# Designing a minibinder against a PadR family regulator

This site on a PadR family transcriptional regulator from the PVC group poses a mixed chemical problem. Exposed aromatic rings lie beside strands rich in lysine and arginine, so a binder must cover greasy surface while accommodating positive charge.

Target sequence: MSVGMDTELLKGTLTLLILSLLSRKPMYGYEMAATVHRDTGGAFTWREGSLYPSLHKLQADGLIDGRWEEKETGRKRRYYHITPAGRAVLKAKTESWAELCGAVNLILEASRGRT

Starting binder, 78 residues: SEEEEREFFEELLRELREIMPDKAEYFKEIYELYKEISKDPEKREEFLDAFEDFIEELKKNPSEELIKFFIRFLRSML

Predicted structure:
Amino acid sequence: MSVGMDTELLKGTLTLLILSLLSRKPMYGYEMAATVHRDTGGAFTWREGSLYPSLHKLQADGLIDGRWEEKETGRKRRYYHITPAGRAVLKAKTESWAELCGAVNLILEASRGRT
Amino acid sequence: SEEEEREFFEELLRELREIMPDKAEYFKEIYELYKEISKDPEKREEFLDAFEDFIEELKKNPSEELIKFFIRFLRSML
Repeated sequence: MSVGMDTELLKGTLTLLILSLLSRKPMYGYEMAATVHRDTGGAFTWREGSLYPSLHKLQADGLIDGRWEEKETGRKRRYYHITPAGRAVLKAKTESWAELCGAVNLILEASRGRT
Repeated sequence: SEEEEREFFEELLRELREIMPDKAEYFKEIYELYKEISKDPEKREEFLDAFEDFIEELKKNPSEELIKFFIRFLRSML
């Protein structure tokens, strides 16, 4: 049984997750999915129609760029690359996330400290 | 070609059956997902690339959880 995350809490985070992964290095779609699954111990579960629609939107917004690369076998693999605009959005969203988490944690800590 | 890609898909599906013969429900689901996803040629290419990697990974560590993860990944392509 995986430790599932609340789907409403996940709704705004896909952009942050994808851009964060791609800031490390270019990745292909399965690689991104596998990395998140492995790194979260299965706690994060990709919802139906979540990853590739998000990649499409990010590409349409100019935040990432998909490029086909040819493998030794002649088959092709599509790598996604973060753009300078994507890095700017990643920075802004990381800061917003940290701010939100800090504010929420202050309330939760205050509530737990009250009896 | 599309015919060559379908033959490659069927080859990968046969390999999956050989590795984990008792998982017929998953084979059917992967087949249905291929039919839907492959309508887009670019998604078809990414599907086959991912399926090949998944098979390589499964050979090293056969796992029902890995199959379930792969199916969730495929659904994320819809």

The binder meets the target mainly through helices 3 and 4. All structures and binding effects are computed rather than measured, and may be mistaken. Each step mutates the reference, meaning the best design so far. Target residues are always labelled as such; all others are the binder's.

Step 1. F54Y/L66Q/F70Y/L78D changes three residues near target Y30, with F70 in firmest contact, and L78 against target E48. If it goes ahead, the reference is predicted to remain the better binder. Y70 keeps its contact, but Q66 and D78 find no steady partner, so lost nonpolar contact may contribute.

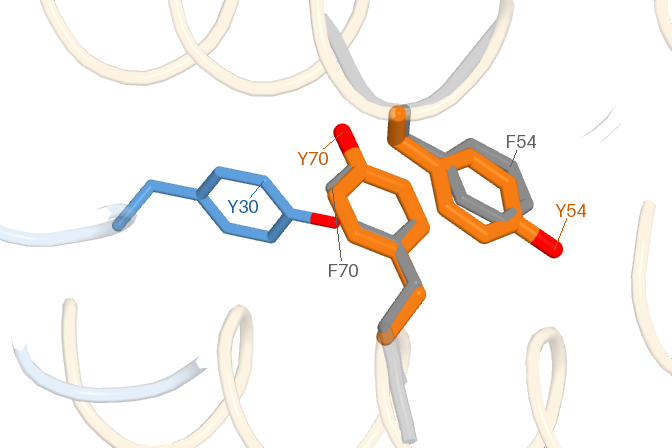
F70Y and F54Y beside target Y30, with old side chains gray, new ones orange and target residues blue. Throughout, dashed lines are the polar contacts of just the one model drawn; the discussion ignores those that don't recur across predictions.

Step 2. E52W/E57K replaces a salt bridge partner of target K71 and a hydrogen bond partner of target Y30. Predicted affinity falls sharply below the reference's. The complex cannot be modelled reliably, but removing two acids near a basic surface plausibly weakens attraction.

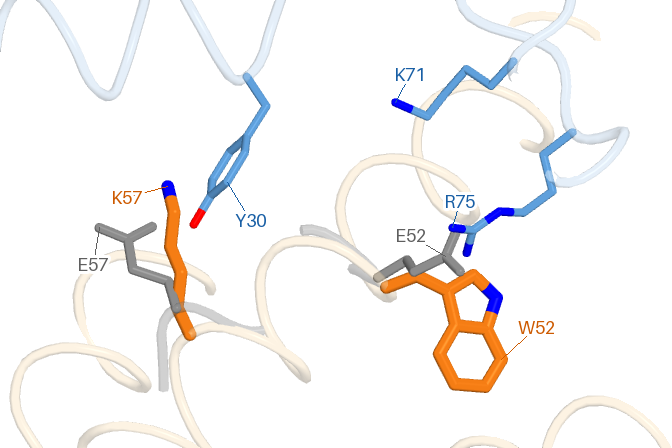
E52W and E57K with target Y30, K71 and R75.

Step 3. R72S shortens a helix 4 residue resting on target T45. It leaves the modelled hold tighter and is carried forward. S72 only grazes target T45 and W46, while E46 gains a hydrogen bond to target Y52. Shedding a bulky cation may let the helices settle better.

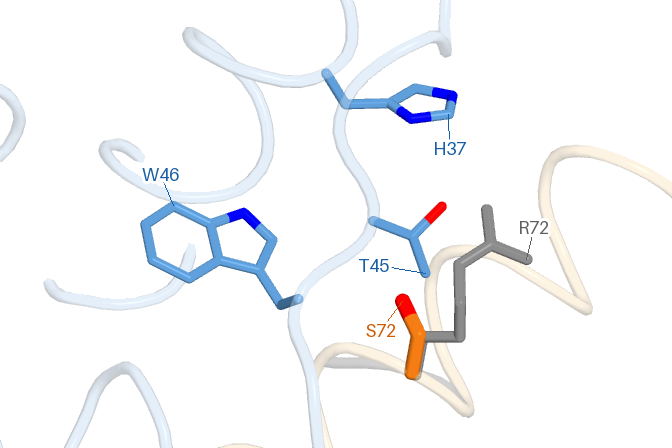
R72S with target H37, T45 and W46.

Step 4. E42K/E46L alters two helix 3 acids touching target W68 and R78; E46 also hydrogen-bonds to target Y52 and Y80. Built from the new reference, this variant is predicted to be much the weaker binder. No dependable structure emerges. Charge repulsion and lost hydrogen bonds are both plausible causes.

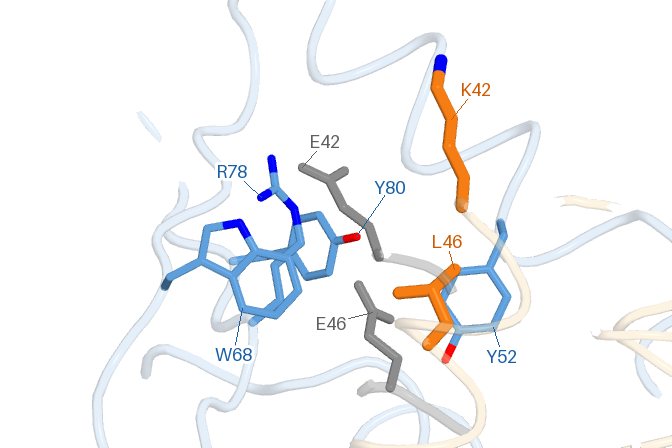
E46L and E42K with target Y52, W68, R78 and Y80.

Step 5. In E45S/E52D/F54Y/S72N, E45 starts against target W68, R75 and K76, E52 pairs with target K71, and the others make glancing contacts. As a whole, the variant is expected to bind far less tightly than the reference. S45 disengages and D52 switches to target R75. Closer contacts from Y54 and N72 apparently cannot compensate.

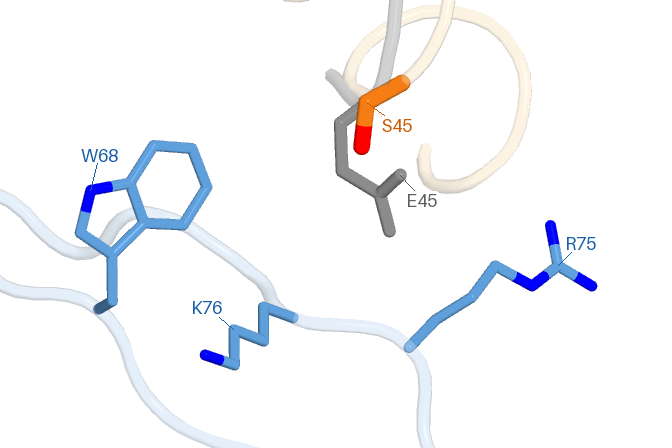
E45S with target W68, R75 and K76.

Step 6. A50G removes a helix 3 methyl group lying against target Y30. If it goes ahead, the reference is predicted to be by far the better binder. G50 scarcely reaches the ring, and E46 loses contacts with target Y52, W68 and R78. A gap or a more flexible helix could be responsible.

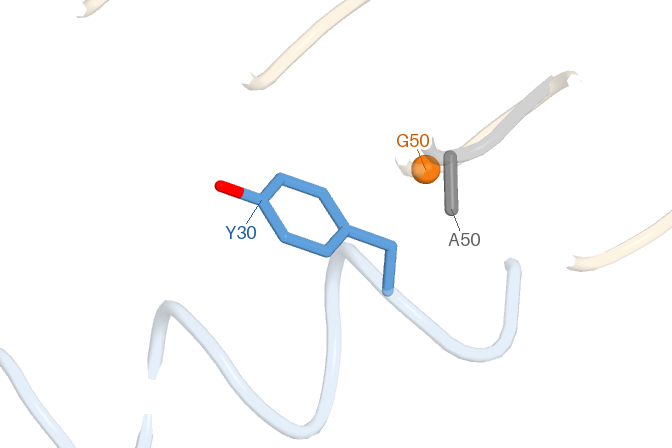
A50G beside target Y30.

Step 7. S1G changes the amino terminus, which has no lasting target contact. Computed affinity stays about level with the reference's. Glycine is equally uninvolved, probably explaining the tie, and S1 stays.

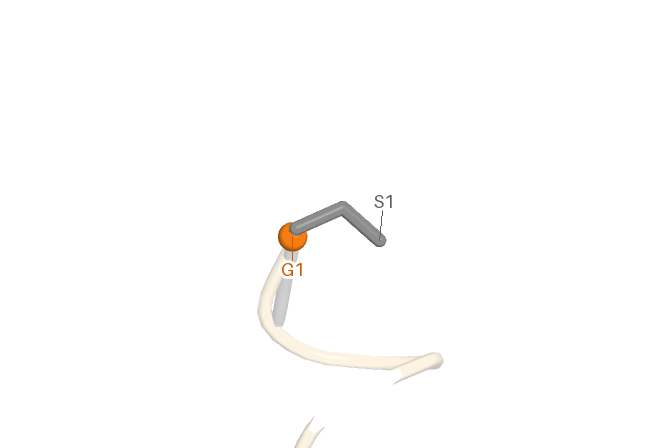
S1G, with no target residue near enough to draw.

Step 8. E42K/A50V/E52D/F69H changes the partners of target R78, Y30 and K71, plus a ring spanning target Y30, A33, A34 and H37. It leaves the predicted hold far looser than the reference's. With no trustworthy model of the complex, charge reversal cannot be separated from altered packing.

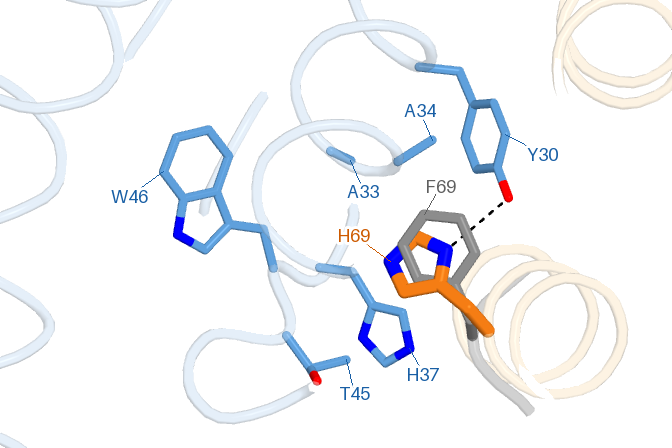
F69H with target Y30, A33, A34 and H37.

Step 9. L48V/M77L alters a leucine brushing target R75 and a helix 4 methionine lying on target Y52. Built from the reference, the variant is computed to bind much more weakly. L77 hardly meets that ring, and E45 loses target K76. Branched leucine may lack methionine's reach, though V48 could share responsibility.

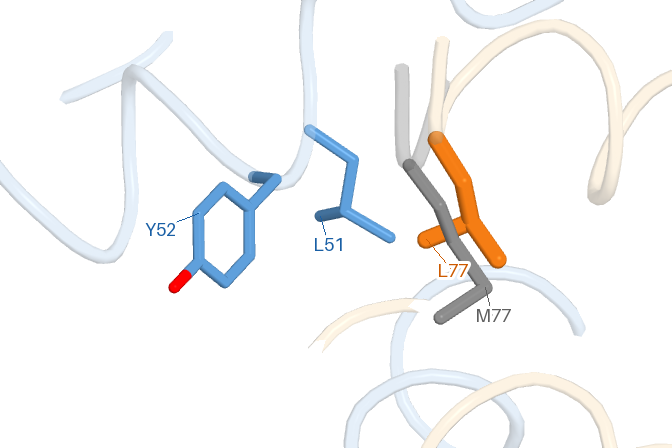
M77L with target L51 and Y52.

Step 10. M77E puts an acid in place of that same methionine on target Y52. Taken alone, it is expected to bind far less tightly than the reference. E77 touches target G49, L51 and Y52, but E42 and E45 lose contacts on the target's strands. Partly burying a charge probably costs more than the added contact returns.

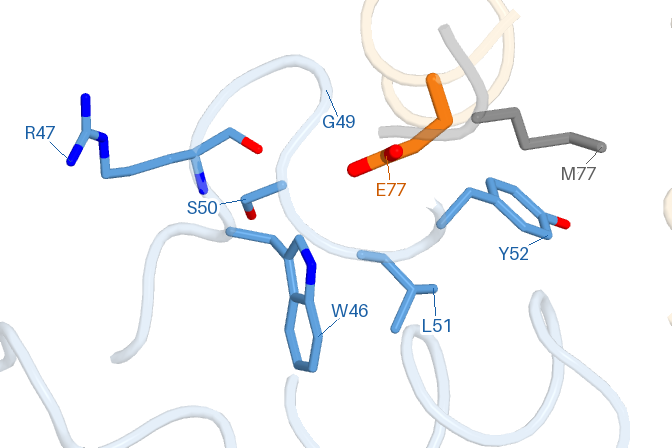
M77E with target G49, L51 and Y52.

Step 11. F8Y adds a hydroxyl to the helix 1 ring against target R75. If it goes ahead, the reference will be roughly matched in predicted binding. Y8 keeps the contact, suggesting that either ring serves, and E52 gains a salt bridge to the same arginine. F8 is retained.

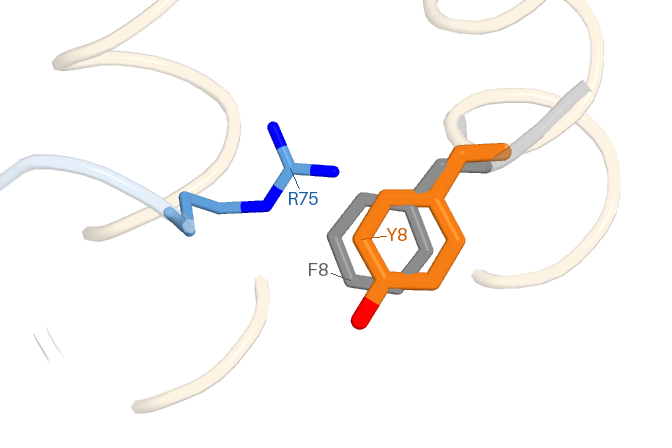
F8Y beside target R75.

Step 12. F8E/F54R/F69E/S76D introduces charges where F8 meets target R75, F54 and F69 flank target Y30, and S76 meets target L51 and Y52. Predicted affinity drops steeply against the reference. The binder cannot be placed with confidence; these largely nonpolar contacts may tolerate so much charge poorly.

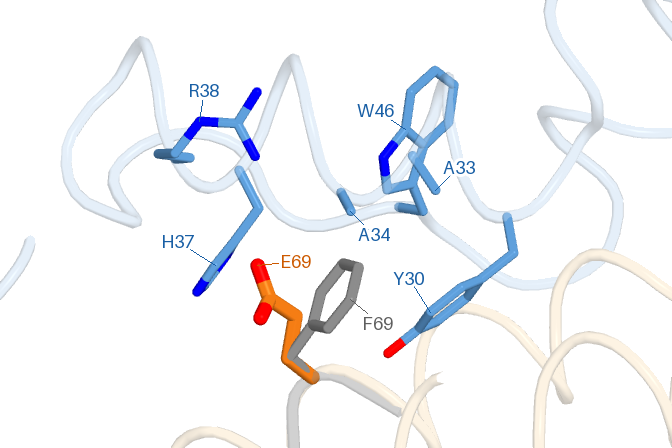
F69E, laid onto the earlier design's pose, with target Y30, A33, A34 and H37.

Step 13. E36R/E45I/A50G/F69L changes an unengaged helix 2 acid, the glutamate on target W68, R75 and K76, and two residues against the helix bearing target Y30. It leaves the modelled hold tighter, and all four mutations enter the reference. I45 keeps target W68 and K76, L69 keeps target A34 and H37, and R36 grazes target E48. F54 now settles on target Y30, and E65 on target H37. A50G was very costly alone, so its companions may compensate through repacking, but none can be credited individually.

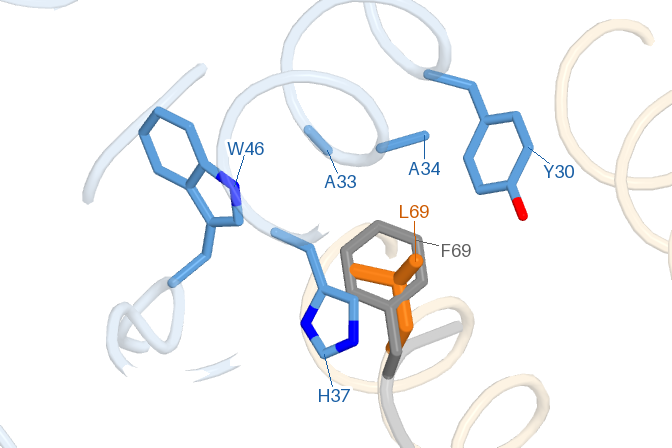
F69L with target Y30, A33, A34 and H37.

Step 14. F54V/F70Y/R75W/L78G changes two rings on target Y30 and two residues on target E48, where binder R75 forms a salt bridge. Made from the updated reference, it is predicted to be a far weaker binder. That bridge disappears, G78 lets go of target E48, and E57 loses its hydrogen bond to target Y30. These losses may add up.

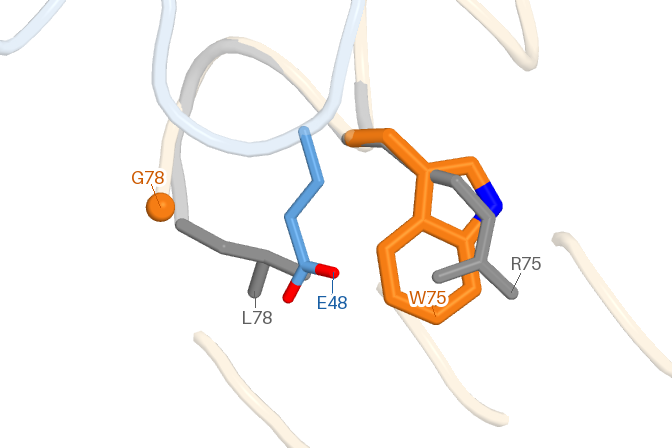
R75W and L78G beside target E48.

Step 15. E5D/K43L changes residues in helices 1 and 3, neither in steady contact with the target. As a pair, they are expected to bind the target more tightly, and the variant becomes the reference. D5 pairs with target R75, L43 lies on target Y52, and R36 replaces binder R75 in bridging to target E48. Both covering the tyrosine and removing a positive charge could help.

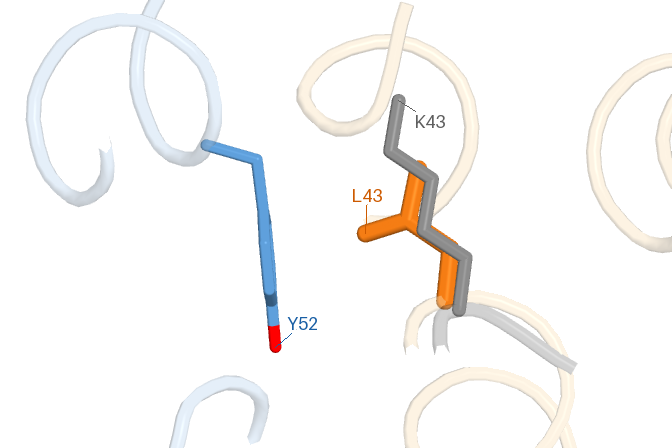
K43L beside target Y52.

Step 16. F73L shrinks a helix 4 residue nestled among target G29, Y30, A33, L51 and Y52. If it goes ahead, the reference is predicted to stay the better binder. L73 loses target G29 and L51, suggesting that this hollow needs the larger ring to fill it.

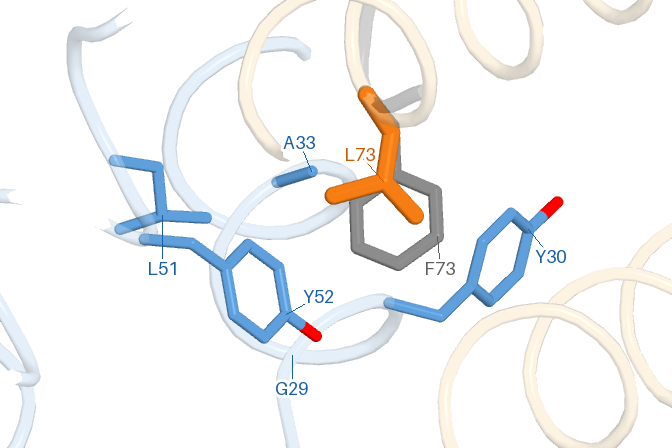
F73L with target G29, Y30, A33, L51 and Y52.

Step 17. E46Q/L48Q/F54V/L78V alters the acid bonded to target Y52 and Y80, along with residues near target R75, Y30 and E48. Computed affinity decreases greatly from the reference's. Q46 keeps target Y52 but abandons target W68, R78 and Y80 for the backbone of target G29. The charge may hold this side chain in place, although the other mutations cloud that inference.

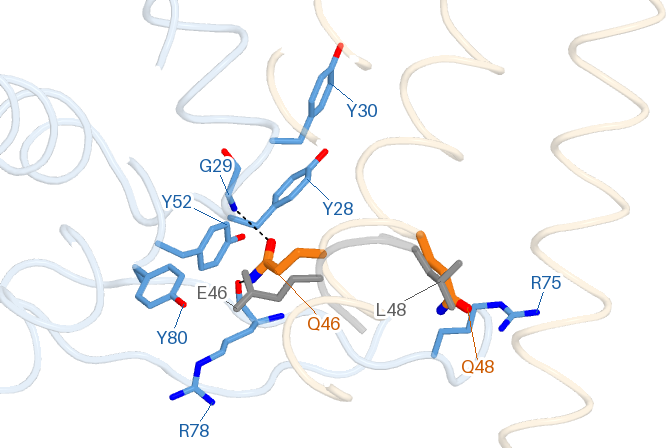
E46Q and L48Q with target G29, Y52, R75, R78 and Y80.

Step 18. F54W/E57F/S76F/M77I replaces two partners of target Y30 and two of target Y52. It leaves the predicted hold much looser than the reference's. W54 and F57 lose steady contact, F76 reaches target A33 and W46, and E46 loses its packing on the target's strands. The extra bulk may displace the binder.

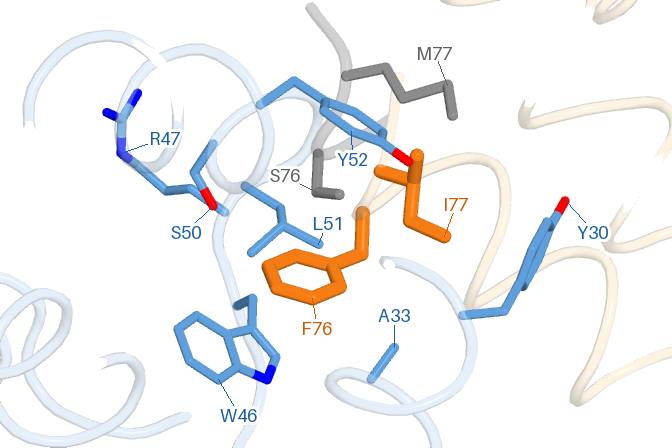
S76F and M77I with target Y30, A33, W46, L51 and Y52.

Step 19. S76A removes the hydroxyl from a residue that touches target L51 and shares a backbone hydrogen bond with target Y52. Taken alone, it is expected to bind about as tightly as the reference, which is kept. A76 preserves both contacts and adds a backbone bond to target L51, so the hydroxyl seems dispensable.

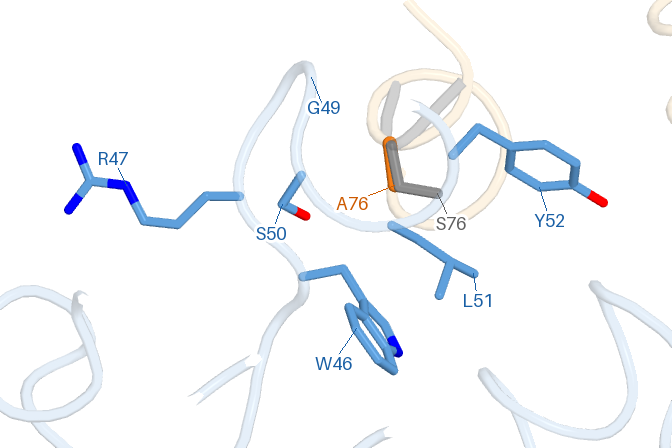
S76A with target S50, L51 and Y52.

The best design overall comes from step 15 and carries E5D/E36R/K43L/E45I/A50G/F69L/R72S. It is predicted to bind far better than the start, with a confidently modelled interface.

Final binder: SEEEDREFFEELLRELREIMPDKAEYFKEIYELYKRISKDPELRIEFLDGFEDFIEELKKNPSEELIKLFISFLRSML

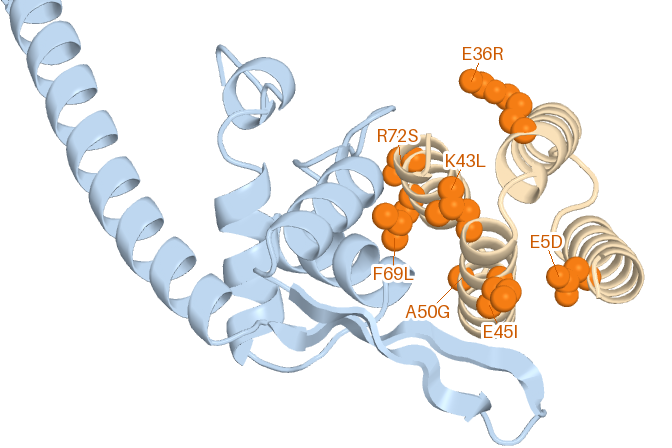
The final complex, with the target pale blue, the binder pale orange and side chains that differ from the start as orange spheres.

The predictions favor an acidic helix 3 facing the target's basic strands. E42 pairs with target R78, while D49, E52 and D53 engage target K71 and R77 between them. E46 hydrogen-bonds to target Y52 and Y80, and E57 to target Y30. Support for these acids comes from modelled contacts and combined mutations, so their individual worth is uncertain.

They also favor fitted nonpolar cover for the target's rings: F54 and F70 on target Y30, L43 and M77 on target Y52, F73 between the two, and I45 on target W68. Serine is preferred to arginine at binder position 72, either serine or alanine suits 76, and either phenylalanine or tyrosine suits 8. The predictions argue against shrinking F73, charging M77, stripping the acids that remain on the binding face of helix 3, or adding several bulky rings together. Glycine at binder position 50 is disfavored alone and accepted only alongside other changes.